# Fitting a minibinder to an AraC family regulator

The binder covers a largely helical surface on an AraC family transcriptional regulator from Actinomycetes, where aromatic and aliphatic side chains lie among scattered charges. The 94-residue minibinder meets it mainly through its second and third helices.

Target sequence: MRTLQRLFAEYAGISPAWMLRRLRLIEAAERVARGEEVRWAEVAAELGYSDQAHLSRDFTAAIGSTPTAYAAAQRPTGTSPLT

Starting binder: MNEEEAKELIEELADIADELEDAIEAVENGEADFDEQVSLLEELFDLYKEVVQLVVAVSGNPELKKKAKKLLDTVKDYVKKQYKLIMKFAKENQ

Predicted complex (target, then binder):
């Protein structure tokens, strides 16, 4: 990881932490998509966010949707289509 | 967005996913330097975000939602694959 951090800084101009954070946010989104209960305070602590509001903004920026909207979109469409 | 726009967007993003899959293949064949490999992952992250937005936008249409979710799964797999390739490259070269 030391070597990886130097490679990223030298060639790409970004840190490995940025890449890992994006991947972990995607993993959280997958849990939301499966209908799993997600404890956002714990996710924020694991990813190094100072509070849930900061996590929520970064989740939306990285994933493209708020956790609530994404969870709703994953549920089956309507219980009974009228057509 | 309307149904016609959504169908066009699904096709457009699927075409982009195919192009990025070809780029992943080039990485696998040793045809990309480290900067190119990281740039590809950034493109995959951007595509993932666009497809999530599409899934949300079409969530009220079961047929389009199914297609968009299938594309999202594909792009997610590409993200994970490219990440692993970057880590392998870094380990082997430093």
């Amino acid at each position: 990881m030391r070597t990886l951090q130097r490679l990223f800084a030298e060639y790409a101009g970004i840190s490995p932490a940025w890449m890992l954070r994006r991947l972990r946010l995607i993993e959280a989104a997958e849990r939301v998509a499966r209908g799993e209960e997600v404890r956002w305070a714990e996710v924020a602590a694991e990813l190094g966010y100072s509070d849930q509001a900061h996590l929520s903004r970064d989740f939306t920026a990285a994933i493209g949707s708020t956790p609530t909207a994404y969870a709703a979109a994953q549920r089956p469409t309507g219980t009974s289509p009228l057509t | 967005m309307n149904e016609e726009e959504a169908k066009e967007l699904i096709e457009e993003l699927a075409d982009i996913a195919d192009e990025l899959e070809d780029a992943i293949e080039a990485v696998e064949n040793g045809e990309a330097d480290f900067d190119e490999q990281v740039s590809l992952l950034e493109e995959l992250f951007d595509l993932y975000k666009e497809v999530v937005q599409l899934v949300v936008a079409v969530s009220g249409n079961p047929e389009l939602k199914k297609k968009a979710k299938k594309l999202l799964d594909t792009v997610k797999d590409y993200v994970k694959k490219q990440y692993k390739l970057i880590m392998k490259f870094a380990k082997e070269n430093q």

All structures here are computed, and each effect on binding reflects a model's assessment of the interface, not a measurement. Each variant mutates the baseline, the best binder so far.

## 1. F45→M and L72→Y

Binder F45, on helix 2, nestles among target W18, M19, R22, L23 and I26, while L72, on helix 3, grazes target Y70. For this pair, predicted binding is much lower.

No reliable placement of the binder emerges. Losing a well-packed aromatic ring may be responsible, although the tyrosine could also interfere.

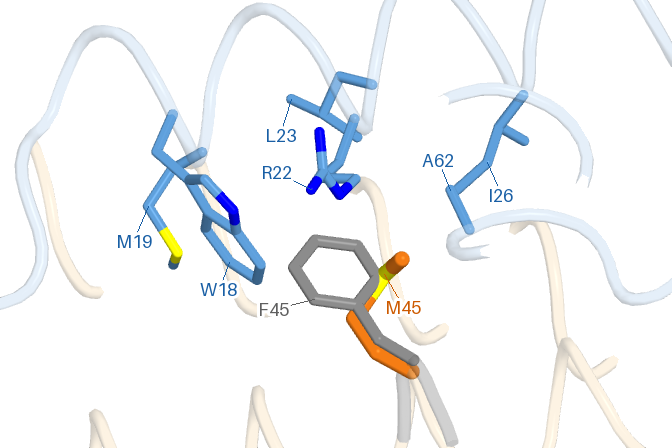
F45→M, with the old side chain gray, the new one orange, and target residues including W18, R22 and I26 blue. Only one of the repeated predictions is pictured each time, with dashes for its possible hydrogen bonds; only those that persist from model to model count as bonds in the text.

## 2. K49→I and Q94→M

On helix 2, K49 hydrogen-bonds to the target's A61 backbone and lies against I63 and G64. The binder's terminal Q94 touches target T3. The predicted result is a large loss of binding relative to the baseline.

The modelled complex is too uncertain to show contacts. Branched, nonpolar isoleucine may suit the exposed target backbone poorly, but its effect is not isolated.

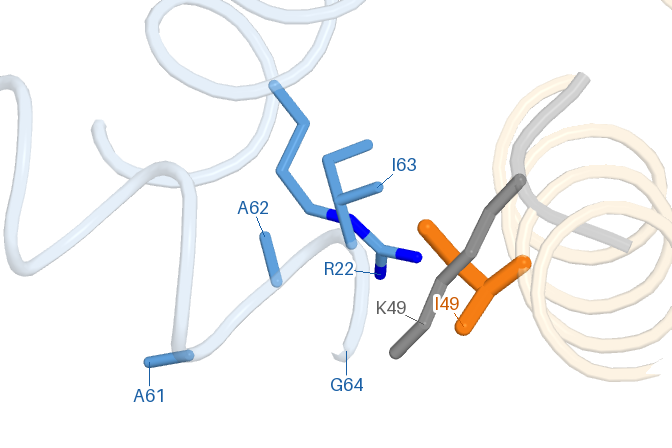
K49→I beside target A61, I63 and G64.

## 3. K49→R and Q94→S

The same binder residues change: K49, beside target A61, I63 and G64, and Q94, beside target T3. Relative to the baseline, these mutations strengthen the predicted association, and both are carried forward.

R49 gives up the hydrogen bond but rests along target A62, I63 and G64, while S94 still meets T3. Arginine's broader packing may help, as may the smaller terminal residue.

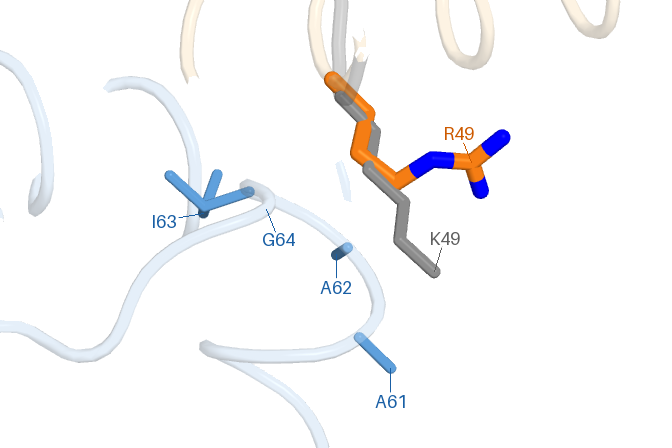
K49→R beside target A62, I63 and G64.

## 4. V52→A and K76→A

V52, on helix 2, contacts target I63 and Y70, and K76, on helix 3, forms a salt bridge with target E30. Under this variant, interaction is predicted to be favoured, so both alanines join the baseline.

Each keeps its neighbours, though the salt bridge disappears. Binder F45 gains contact with target M19, V56 reaches Y70, and K69 hydrogen-bonds to the A33 backbone. Small, helix-favouring side chains perhaps let the surfaces settle closer.

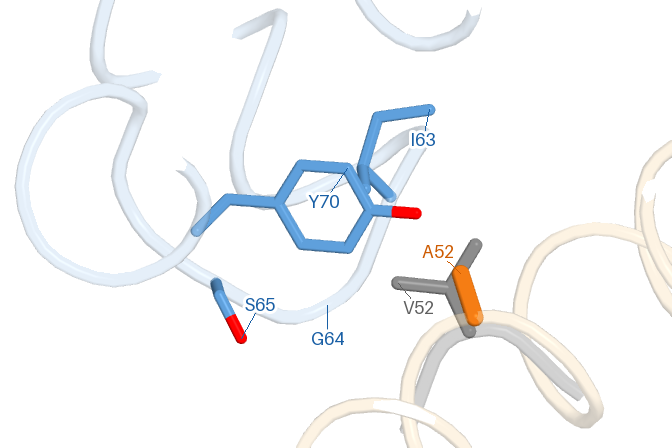
V52→A beside target I63 and Y70.

## 5. E42→M and D73→P

In the current baseline, E42 on helix 2 hydrogen-bonds to target Y11 and touches I14. Binder D73, on helix 3, has no stable target partner. Set against the baseline, the variant shows superior predicted binding, and both mutations are kept.

M42 lies against target I14 and W18, a hydrophobic patch that plausibly prefers methionine to a carboxylate. Binder D35 and Y48 gain hydrogen bonds to target Y11 and E30, respectively, while K80 loses its salt bridge to E30. P73 only brushes E30, and since proline usually strains helices, its contribution is unclear.

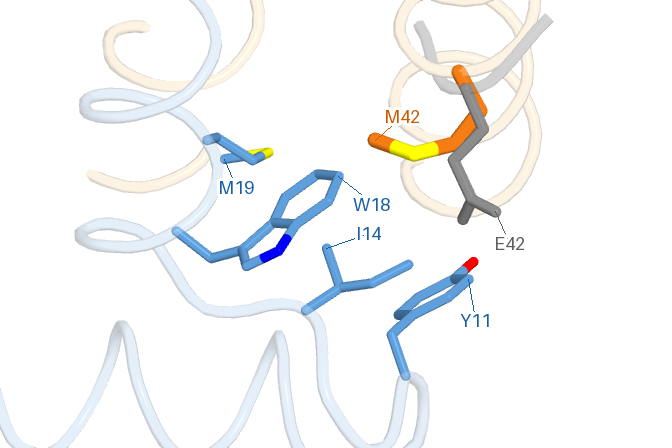
E42→M beside target Y11, I14 and W18.

## 6. R49→K and P62→N

R49 covers target A62, I63 and G64, close to the like charge of R22. Binder P62, on helix 3, skims target T77. The mutations are expected to leave binding about as tight, and the baseline stands.

K49 restores the hydrogen bond to the target's A61 backbone, and N62 adds one to that of T77. Such bonds may merely replace bonds to water.

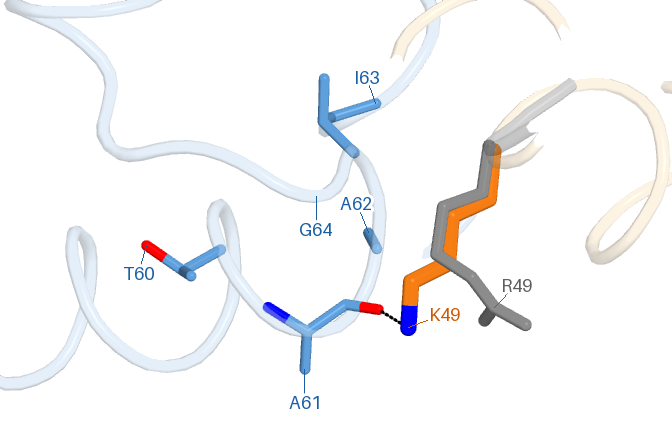
R49→K beside target A61, A62 and I63.

## 7. F45→G and V56→Y

Along helix 2, F45 presses against target W18, R22 and I26, and V56 against target Y70 and A73. For this variant, predicted binding is lower.

G45 scarcely reaches the target, and Y56 exchanges target Y70 for A69. Glycine probably leaves a cavity and loosens the helix, though the bulky tyrosine may share the blame.

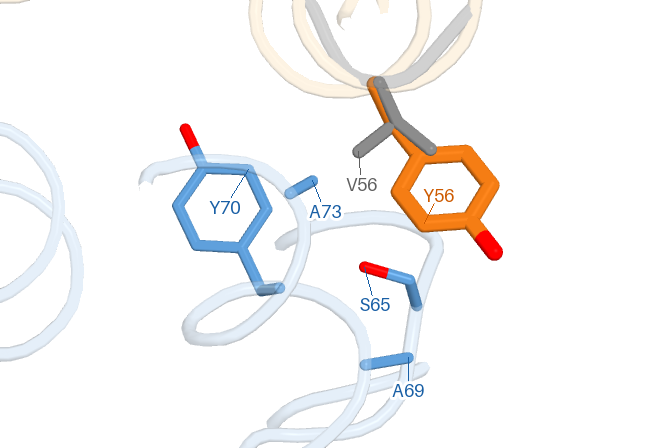
V56→Y beside target A69, Y70 and A73.

## 8. R49→Y and Q53→V

R49 spans target A62 through G64, and its helix 2 neighbour Q53 also meets G64. The computed result is a large loss of binding against the baseline.

Y49 turns toward target R22 and I26, and V53 toward I63. Binder Y48 loses target I63, and V56 loses A73, suggesting that the two less polar residues disturb the surrounding fit.

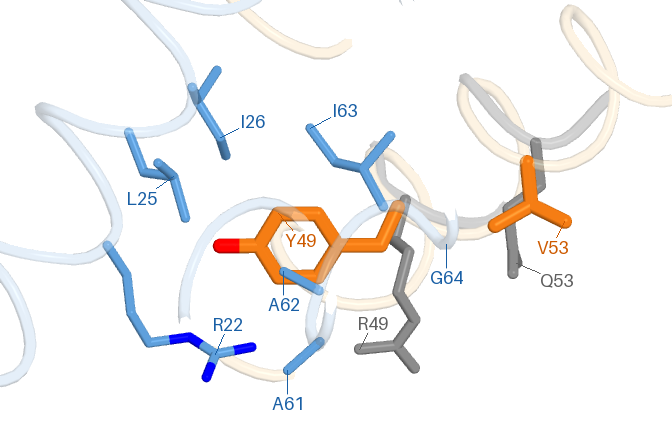
R49→Y and Q53→V beside target R22, I26, I63 and G64.

## 9. L41→M and K65→Q

L41, on helix 2, touches target M19, while K65, on helix 3, hydrogen-bonds to the target backbone at A73 and R75. These mutations do not appreciably alter the predicted association and are set aside.

M41 retains target M19, and Q65 keeps the A73 bond. Both apparently preserve enough of the original chemistry.

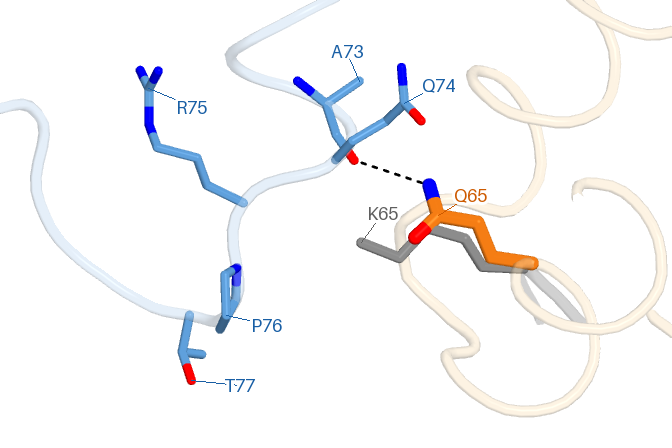
K65→Q beside target A73, Q74 and R75.

## 10. D35→E and K80→V

D35, on helix 2, hydrogen-bonds to target Y11 near the like-charged E10. Binder K80, on helix 3, leans on target L23. Under this variant, predicted interaction is essentially unaffected, and the baseline remains.

E35 touches target Y11 without hydrogen bonds, and V80 only grazes L23 and E27. The lost interactions therefore seem dispensable.

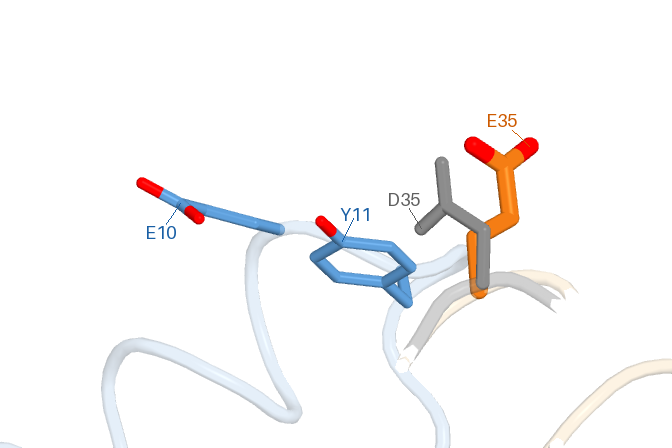
D35→E beside target E10 and Y11.

## 11. P73→Y and I86→V

On helix 3, P73 brushes target E30, and I86 contacts target M19. Set against the baseline, the variant is indistinguishable in predicted binding and is not adopted.

Y73 hydrogen-bonds to the target's A33 backbone and lies against R34, while V86 shifts to target F8. These new contacts may be offset elsewhere, as binder Y48 loses target A29.

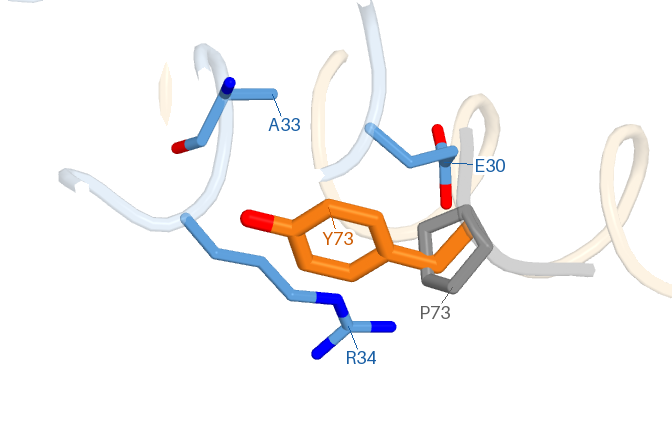
P73→Y beside target E30, A33 and R34.

## 12. F45→Y and K80→R

F45 sits among target W18, R22 and I26, and K80 beside target L23. The mutations are expected to leave the binder holding about as tightly, so neither is kept.

Y45 preserves the ring's contacts and hydrogen-bonds to the target's M19 backbone, while R80 forms a salt bridge with target E27. Aromatic packing likely matters more than these polar additions.

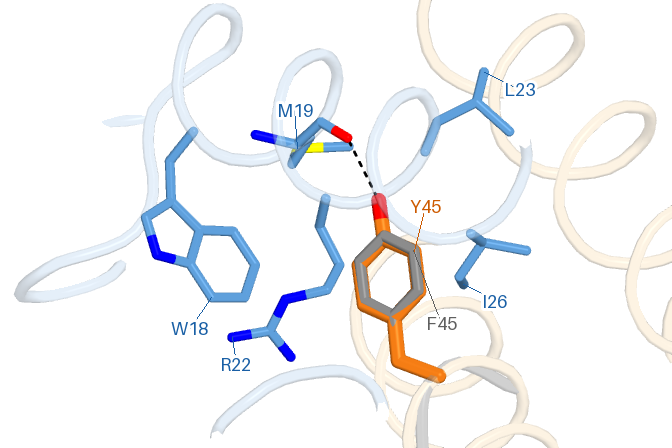
F45→Y beside target W18, M19, R22 and I26.

## 13. L72→S and P73→A

Both helix 3 residues lightly touch target E30, and L72 also skims target A33 and Y70. For this pair, predicted binding is steady, leaving the baseline in place.

Binder S72 and the backbone of binder A73 both hydrogen-bond to target E30, while binder K69 loses its bond to target Q74. The changes may roughly cancel.

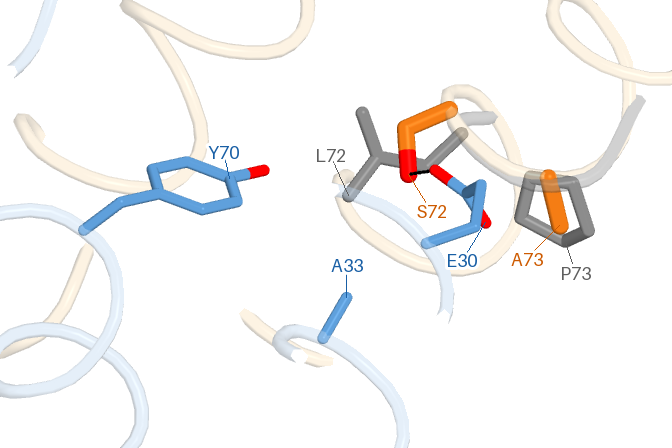
L72→S and P73→A beside target E30, A33 and Y70.

## 14. F34→L and Y83→F

F34, on helix 2, covers target L7, F8 and Y11, and Y83, on helix 3, covers target M19, L20 and L23. The predicted result for binding is parity with the baseline, which is retained.

Both replacements keep the same partners, suggesting that hydrophobic bulk suffices at these sites.

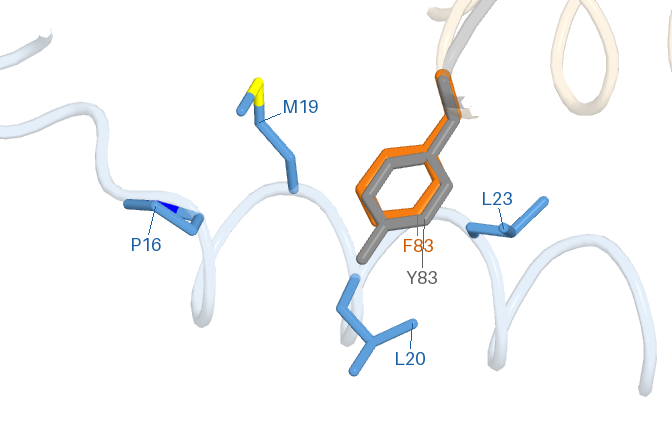
Y83→F beside target M19, L20 and L23.

## 15. R49→Q and N93→S

R49 lies along target A62, I63 and G64, while N93, on helix 3, just reaches target T3. The mutations make no clear difference to the modelled association and are not carried forward.

Q49 hydrogen-bonds to the target's A61 backbone and keeps A62 and I63, whereas S93 has no lasting contact. A flexible polar side chain apparently serves at position 49 even without charge.

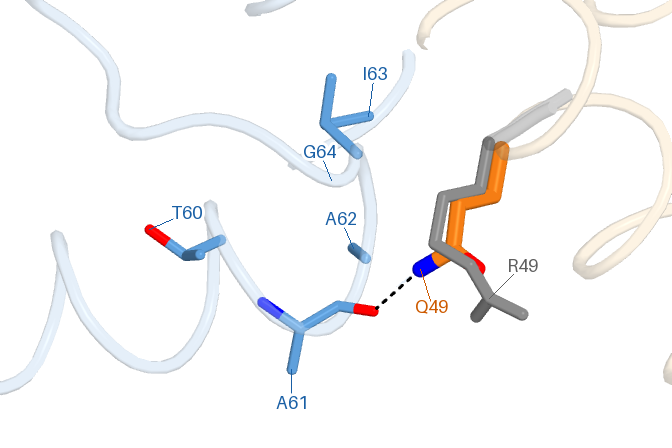
R49→Q beside target A61, A62 and I63.

## 16. Y48→T and K65→E

Y48, on helix 2, contacts target I26, A29 and I63 and hydrogen-bonds to E30. Binder K65 bonds to the target backbone at A73 and R75. Under this variant, interaction is predicted to be disfavoured.

T48 reaches only target I26, and E65 cannot donate the lysine's hydrogen bonds. Either loss could explain the decline.

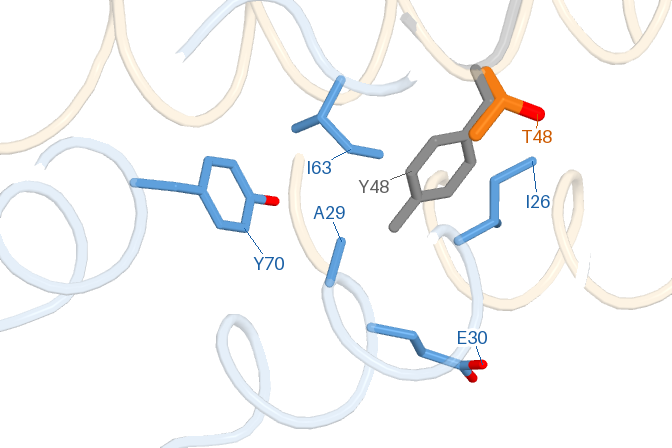
Y48→T beside target I26, A29, E30 and I63.

## What the target wants from a binder

The best design carries E42→M, K49→R, V52→A, D73→P, K76→A and Q94→S, and its predicted binding is far better than the starting binder's.

Final binder: MNEEEAKELIEELADIADELEDAIEAVENGEADFDEQVSLLMELFDLYREVAQLVVAVSGNPELKKKAKKLLPTVADYVKKQYKLIMKFAKENS

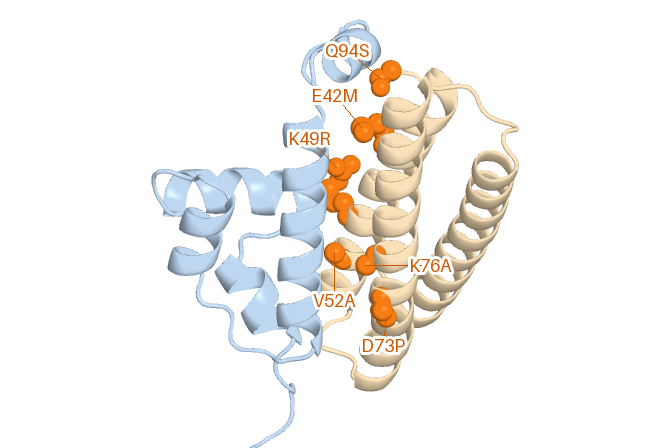
The final complex, with the target pale blue, the binder pale orange, and side chains that differ from the start as orange spheres.

Because the mutations come in pairs, preferences at single positions remain inferences. The predictions favour aromatic rings at binder positions 45 and 48, the first against target W18, R22 and I26, the second spanning I26, E30 and I63. They accept alternative hydrophobic side chains at binder positions 34, 41 and 83. The improved variants place methionine at 42, against target I14 and W18, and small residues at 52 and 76.

At binder position 49, the predictions favour a long, flexible, polar side chain such as arginine, lysine or glutamine. At 65, a hydrogen-bond donor suits the target backbone. They argue against removing the central rings, placing isoleucine or tyrosine at 49, or putting an acid at 65. Extra hydrogen bonds and salt bridges bring no dependable predicted gain.